The target was the CSON005956 protein from Diptera.

Target sequence: MTLARNVTALSGKSAYLSCRVINLGNKTVSFVRHRDLHILTVGTYTYTSDQRFTATYHRDINEWTLQIKWAQKRDAGAYECQISTQPVKSFSIDLNIVGKLHIKQKKISSSNFYLVEY

Starting nanobody, numbered sequentially along the chain: QVQLQESGGGTVQPGGSLKLSCSAAPETNVFEGTVGWFRQAPGQEREFVAGIIMLLRSRYYADSVKGRFTISRDNAMNAVYLQMNSVKAEDTAVYYCAARSPDNRKAGEDYFDYWGQGTQVTVSS

All structures and effects on binding described here came from computational prediction, not from laboratory experiments.

## Trial 1: Two glutamates

E32D in CDR1 and E109L in CDR3 replaced two binder glutamates, neither of which touched the target consistently. The variant's predicted hold on the target was far stronger than that of the starting design.

Asp32 still made no steady contact, but Leu109 packed against target Asp36. The backbones of binder Leu56 and Pro102 also gained hydrogen bonds to target Gln82 and Tyr47, respectively. Removing a negative charge near Asp36 plausibly helped, although neither substitution was tested alone. This variant became the reference, the design on which further substitutions were made.

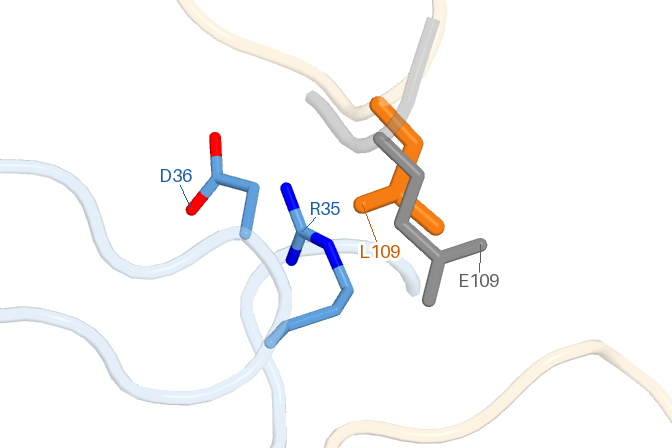
E109L beside target Arg35 and Asp36, with the old side chain gray, the new one orange and target residues blue. Here and below, any dashes link polar atoms that lie close in one sampled model; the description keeps to bonds found in a majority of the models.

## Trial 2: Around target Asp36

I52T changed a CDR2 residue that grazed target Leu37. In CDR3, R100L replaced an arginine hydrogen-bonded to target His38 and the Asp36 backbone, and F112W enlarged a ring resting on Asp36. The combination was predicted to be highly detrimental to binding.

No reliable pose emerged. Leucine cannot reproduce arginine's side-chain hydrogen bonds, a likely cost, though the other substitutions may have contributed.

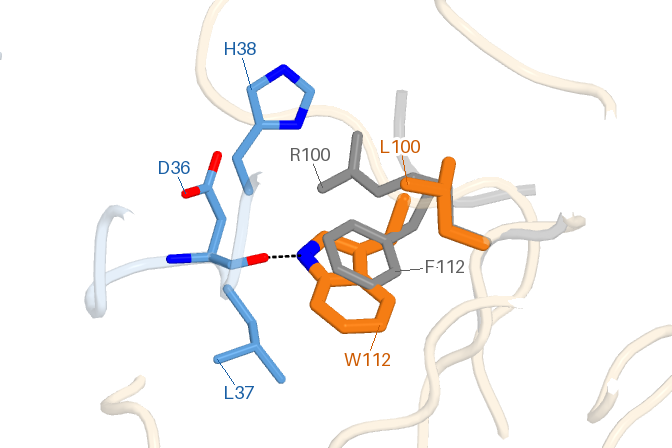
F112W and R100L with target Asp36, Leu37 and His38.

## Trial 3: Positions 56, 108 and 112

L56E altered a CDR2 leucine lying against target Ser30, Ile39 and Gln82. It came with G108D, at a CDR3 glycine whose backbone bonded to target Asp36, and F112Y, at the ring beside that aspartate. Predicted recognition of the target was much poorer than in the reference.

The binder could not be placed with confidence. Glutamate probably suited the surface around Ile39 poorly, while Asp108 may have been repelled by Asp36.

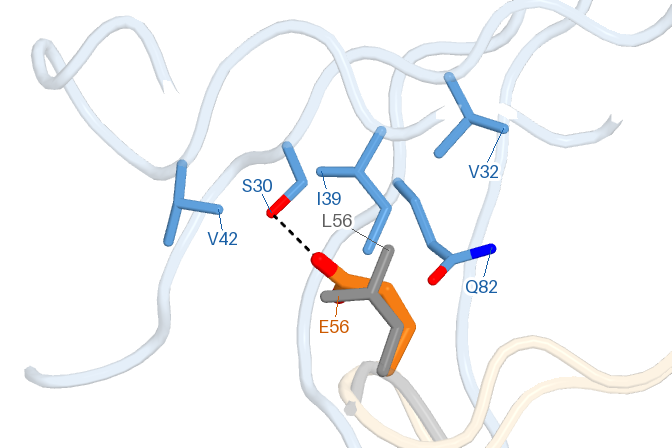
L56E among target Ser30, Val32, Ile39, Val42 and Gln82.

## Trial 4: Small changes in each CDR

T28S changed a CDR1 residue with no steady contact, L55I a CDR2 leucine against target Ile39 and Tyr47, and F112Y the ring on target Asp36. Modelling suggested better binding.

Ser28 remained uninvolved and Ile55 kept the same partners, while Tyr112 added a hydrogen bond to the Asp36 backbone. Binder Phe38 and Arg100 gained packing on target Asp36 and His38, respectively, although binder Leu56 lost its backbone bond. The tyrosine hydroxyl offered a plausible explanation, since it supplied a donor that phenylalanine lacks, but its effect was not isolated. All three substitutions entered the reference.

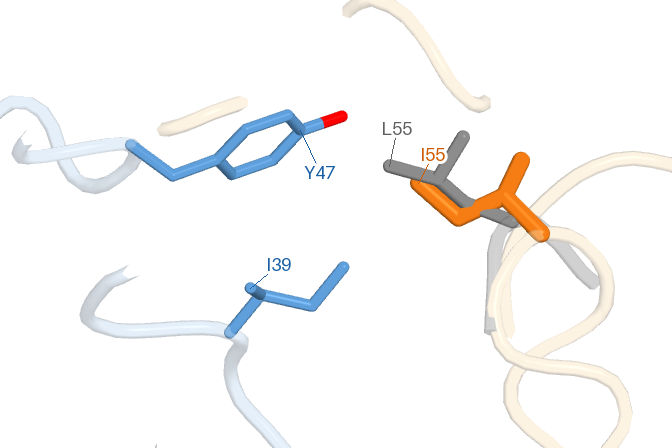
L55I against target Ile39 and Tyr47.

## Trial 5: The middle of CDR3

R105L, A107R and G108R came together. Binder Arg105 had hydrogen-bonded to target Tyr45, packed on Tyr47 and Thr48, and bonded through its backbone to His38 and Ser49. Ala107 had skimmed the target nearby, and Gly108 had bonded to Asp36. Recognition was predicted to be far poorer.

The model found no dependable pose. Losing the long, polar side chain at 105 while crowding two arginines into small positions probably disturbed the loop's fit.

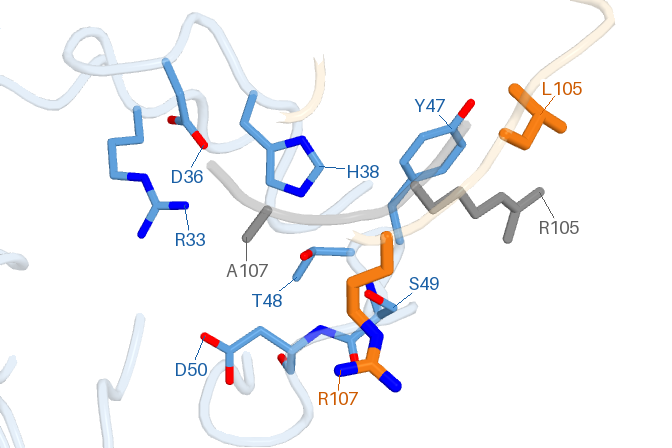
R105L and A107R laid onto the reference pose, near target Asp36, His38, Tyr47 and Ser49.

## Trial 6: Along CDR2

G51E and R57K changed binder residues at the margin of contact, Gly51 near target Leu37 and Arg57 near Gln86 and Val88. S58L replaced a serine hydrogen-bonded to target Gln82. The modelled interface bound far worse.

Its geometry was left uncertain. A charged side chain at 51 or a bulky one at 58 may not have fitted where the original residues took little room.

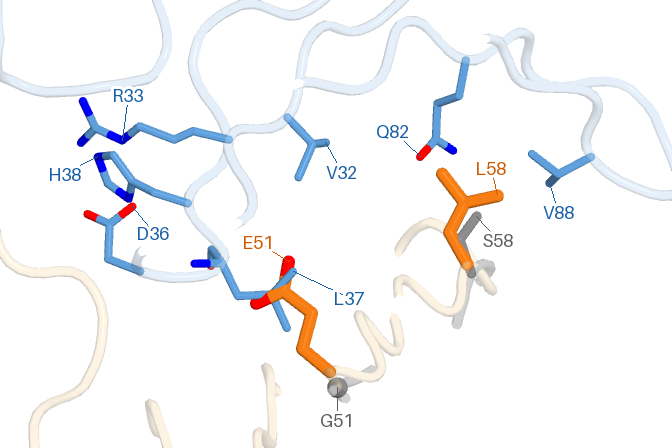
S58L and G51E superimposed on the reference pose, near target Val32, Leu37, Gln82 and Val88.

## Trial 7: Positions 35 and 58

V35T made a CDR1 residue that brushed target Leu37 more polar, and S58G removed the side chain bonded to target Gln82. The variant's computed hold on the target was weaker.

Thr35 and Gly58 made only faint contact. Binder Leu56 regained its backbone bond to Gln82 and binder Tyr111 packed on target His38, but binder Arg100 lost its interactions with Asp36 and His38. That indirect loss may have outweighed the gains, though the contacts did not reveal which substitution caused it.

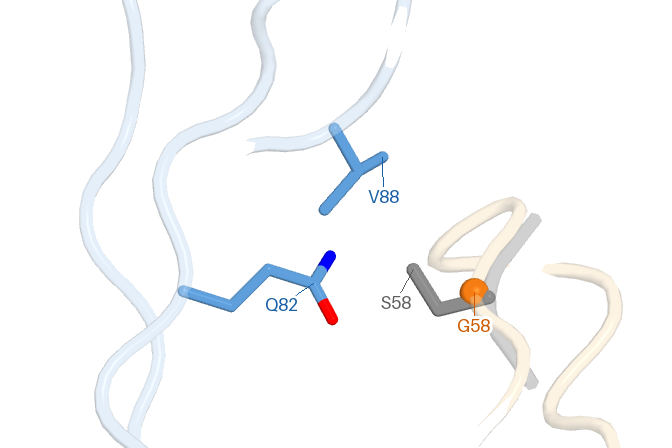
S58G near target Gln82 and Val88.

## Trial 8: Positions 55 and 100

I55L restored leucine against target Ile39 and Tyr47, while R100F replaced the arginine engaging target Asp36 and His38. Relative to the reference, the pair was expected to be strongly detrimental to binding.

Leu55 kept both partners, but Phe100 found none consistently. Binder Pro102 and Arg105 also lost backbone bonds to the target. Because leucine at 55 had been tolerated earlier, R100F was the likelier cause, suggesting that the arginine helped hold the rest of CDR3 in place.

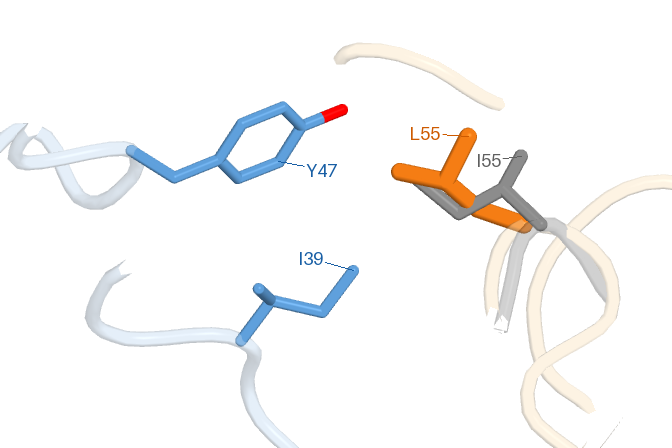
I55L beside target Ile39 and Tyr47.

## Trial 9: Two basic residues

R105D replaced the binder arginine lying along target Tyr45, Tyr47 and Thr48, and K106S shortened a lysine just reaching target His38 and Ser49. Predicted recognition fell far below that of the reference.

No trustworthy complex resulted. Aspartate was probably too short to cover the same surface, and the pair also made CDR3 more negative near target Asp36.

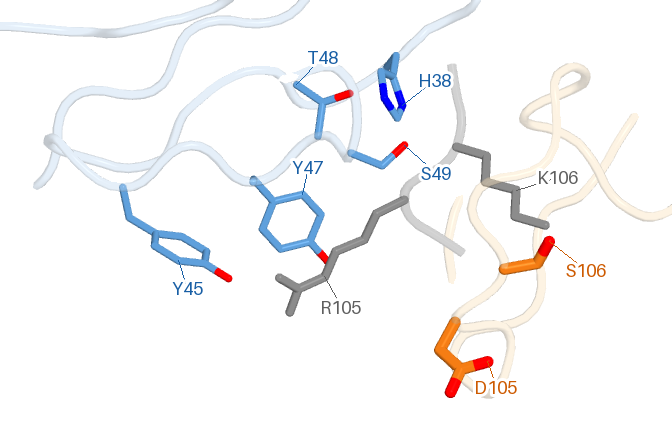
R105D and K106S placed on the reference pose, with target His38, Tyr45, Tyr47, Thr48 and Ser49.

## Trial 10: Positions 58, 106 and 111

S58G again removed the serine bonded to target Gln82. K106R changed the lysine grazing target His38 and Ser49, and Y111N replaced a CDR3 tyrosine without steady contact. The computation suggested better binding.

Gly58 and Arg106 touched the target only lightly, and Asn111 made no lasting contact. Binder Leu56 recovered its backbone bond to Gln82, as in trial 7, while framework Phe48 lost packing on target Arg35. These shifts did not clearly explain the gain, but they suggested that the serine was dispensable and cast suspicion on V35T in trial 7. This variant became the reference.

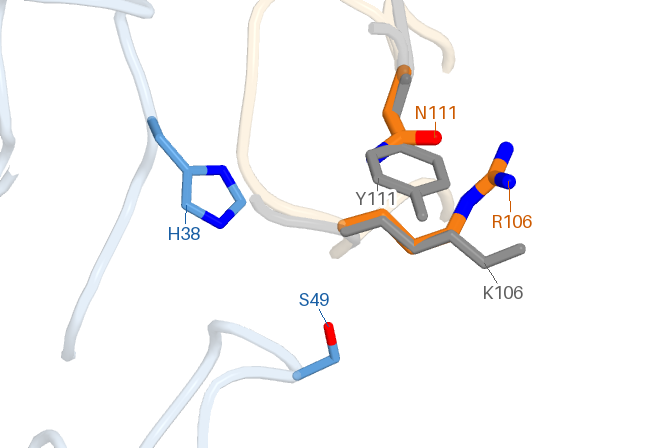
K106R and Y111N with target His38 and Ser49.

## Trial 11: Three reversions

I55L, L109E and Y112F restored starting residues. Binder Ile55 had rested on target Ile39 and Tyr47, Leu109 and Tyr112 had packed on Asp36, and Tyr112 had bonded to the backbones of Asp36 and Leu37. Modelled recognition of the target was poorer.

Leu55 kept its contacts, Glu109 scarcely reached the target, and Phe112 packed without hydrogen bonding. Binder Arg100 traded its bond to target His38 for one to the Leu37 backbone, and binder Pro102 and Arg105 each lost a backbone bond. This supported, without separating, the explanations offered for Leu109 and Tyr112.

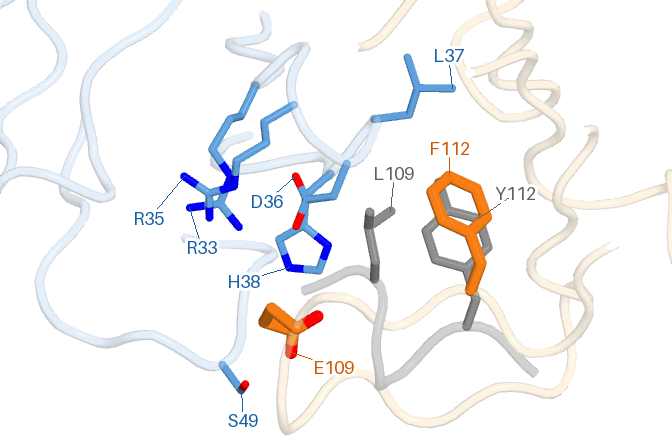
Y112F and L109E near target Asp36, Leu37, His38 and Ser49.

## Trial 12: Polar side chains

L56H replaced the binder leucine against target Ser30, Ile39 and Gln82. G58Q and A107N enlarged residues that lightly touched, respectively, target Gln82 and the region around His38. The interface was predicted to bind much worse.

No convincing pose was obtained. Histidine may have matched leucine's nonpolar packing poorly, and either enlargement could have added crowding.

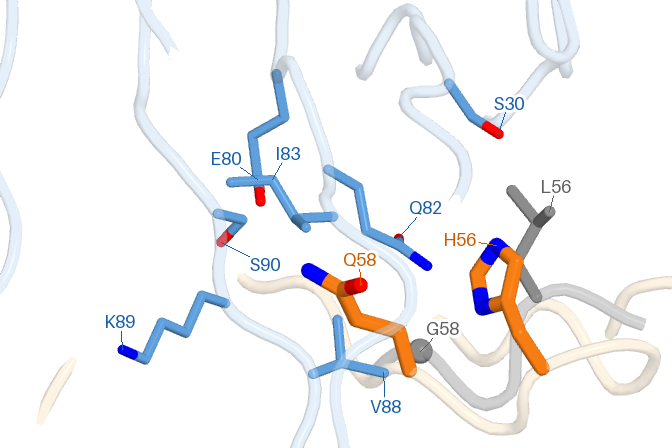
L56H and G58Q overlaid on the reference pose, near target Ser30, Glu80, Gln82 and Val88.

## Trial 13: The CDR2 contact surface

I53L, L56D and Y60R changed three packing residues. Binder Ile53 had touched target Val32, Leu37 and Ile39, with Leu56 also on Ile39. Tyr60 had covered Val32, Leu37, Glu80 and Gln82, hydrogen-bonding to the last. The variant's expected hold on the target was far weaker.

The binder had no well-defined placement. Although arginine might in principle pair with Glu80, introducing two charges onto this largely hydrophobic patch was probably costly.

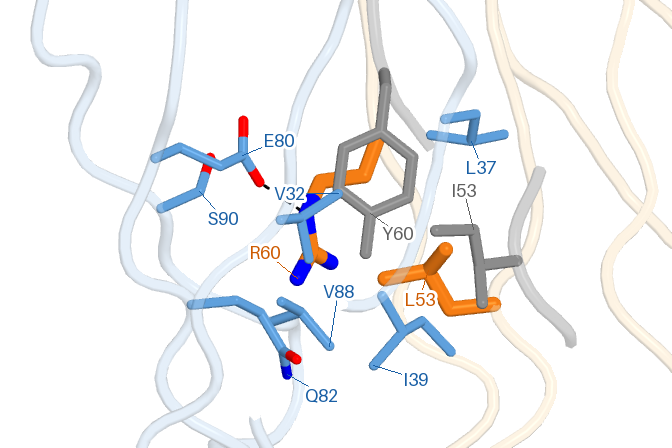
Y60R and I53L with target Val32, Leu37, Ile39, Glu80 and Gln82.

## Trial 14: Positions 51 and 105

G51P changed the binder glycine near target Leu37, and R105L replaced the arginine bonded to target Tyr45 and resting on Tyr47. The pair was predicted to be severely detrimental to binding.

The pose was unresolved. Proline restricts the backbone and could have distorted the base of CDR2, while leucine could not supply the side-chain bond to Tyr45.

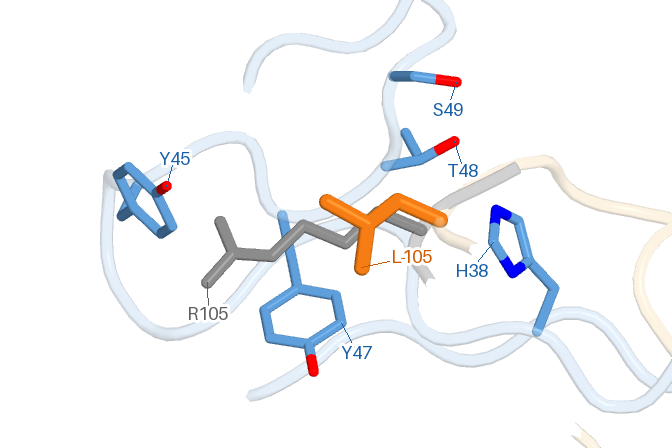
R105L laid onto the reference pose, beside target His38, Tyr45, Tyr47, Thr48 and Ser49.

## Trial 15: Positions 57, 108 and 112

R57K changed a binder arginine now packed on target Gln86. G108N and Y112K replaced two residues hydrogen-bonded to target Asp36. Computed recognition was much poorer than in the reference.

Lys57 made only glancing contact and Lys112 none consistently. Asn108 bonded to target His38 and Ser49 instead, and binder Arg100 and Ala107 gained contacts, but binder Ile55 and Pro102 lost theirs with Tyr47, and Ile55 also left Ile39. New hydrogen bonds apparently could not compensate for the lost packing.

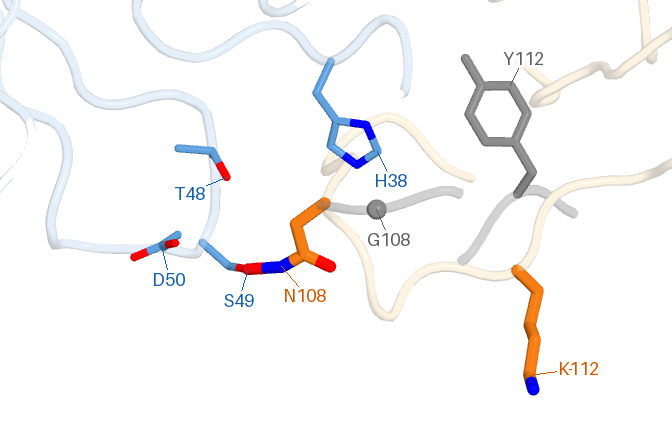
G108N and Y112K near target His38, Thr48, Ser49 and Asp50, with the reference binder laid onto the new pose.

## Trial 16: Larger hydrophobic residues

G51M and G108L replaced the binder glycines beside target Leu37 and Asp36, respectively, and R105W replaced the arginine on target Tyr45 and Tyr47. Modelling suggested far poorer binding.

No credible arrangement was found. Both glycine sites may have lacked room, and rigid tryptophan probably could not mimic arginine's flexible reach.

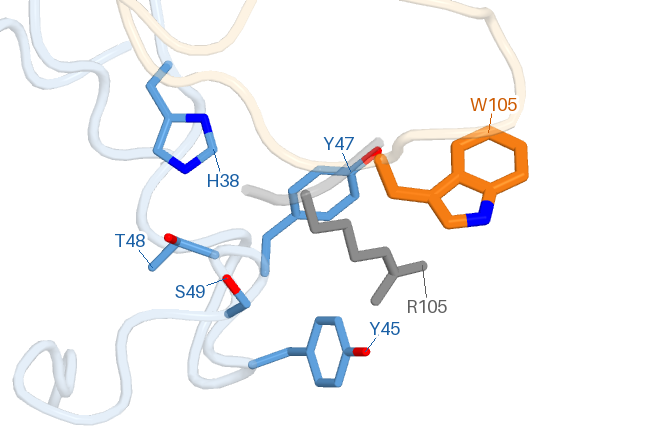
R105W superimposed on the reference pose, with target His38, Tyr45, Tyr47, Thr48 and Ser49.

## Trial 17: Positions 51, 106 and 108

G51A added a methyl group near target Leu37, R106Y changed the arginine skimming target His38 and Ser49, and G108F replaced the glycine bonded to target Asp36. Predicted recognition was far poorer.

The model again gave no reliable pose. Every variant replacing either binder glycine had fared badly, consistent with limited space or special backbone geometry, although neither was ever changed alone.

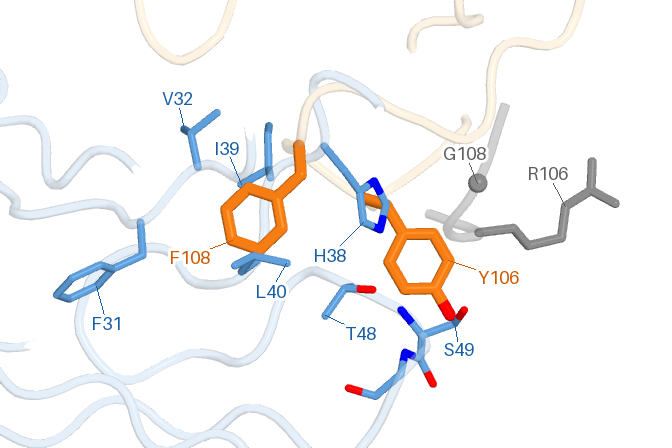
G108F and R106Y placed on the reference pose, near target His38, Ile39, Thr48 and Ser49.

## What the predictions favor

The best design came from trial 10 and carried T28S, E32D, L55I, S58G, K106R, E109L, Y111N and F112Y. Its interface was confidently modelled, and its predicted binding was far better than at the start.

Final sequence: QVQLQESGGGTVQPGGSLKLSCSAAPESNVFDGTVGWFRQAPGQEREFVAGIIMILRGRYYADSVKGRFTISRDNAMNAVYLQMNSVKAEDTAVYYCAARSPDNRRAGLDNYDYWGQGTQVTVSS

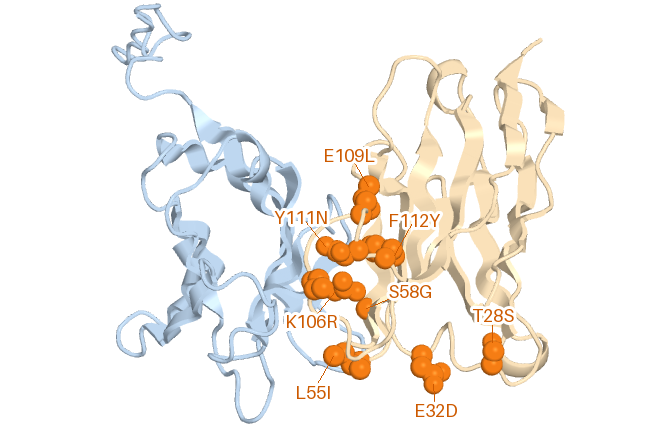
The final complex, with the target pale blue, the binder pale orange and side chains differing from the start as orange spheres.

On the target strands bearing Val32, Leu37 and Ile39, the predictions favored nonpolar packing by binder Ile53, Ile55 and Leu56, with Tyr60 adding an aromatic ring and a hydrogen bond to target Gln82. Binder Thr34 and Phe48, both untested, also covered target Leu37.

In CDR3, they favored long, hydrogen-bonding arginines at 100, against target Asp36 and His38, and at 105, against target Tyr45 and Tyr47. Beside Asp36, they favored uncharged leucine at binder position 109 and tyrosine at 112, which both packed and bonded to the target backbone.

With the caution that substitutions were always tested in groups, the predictions argued for keeping binder Gly51 and Gly108 and a small residue at 58. They argued against polar or charged residues at 56, acidic residues facing target Asp36, and replacing either Arg100 or Arg105.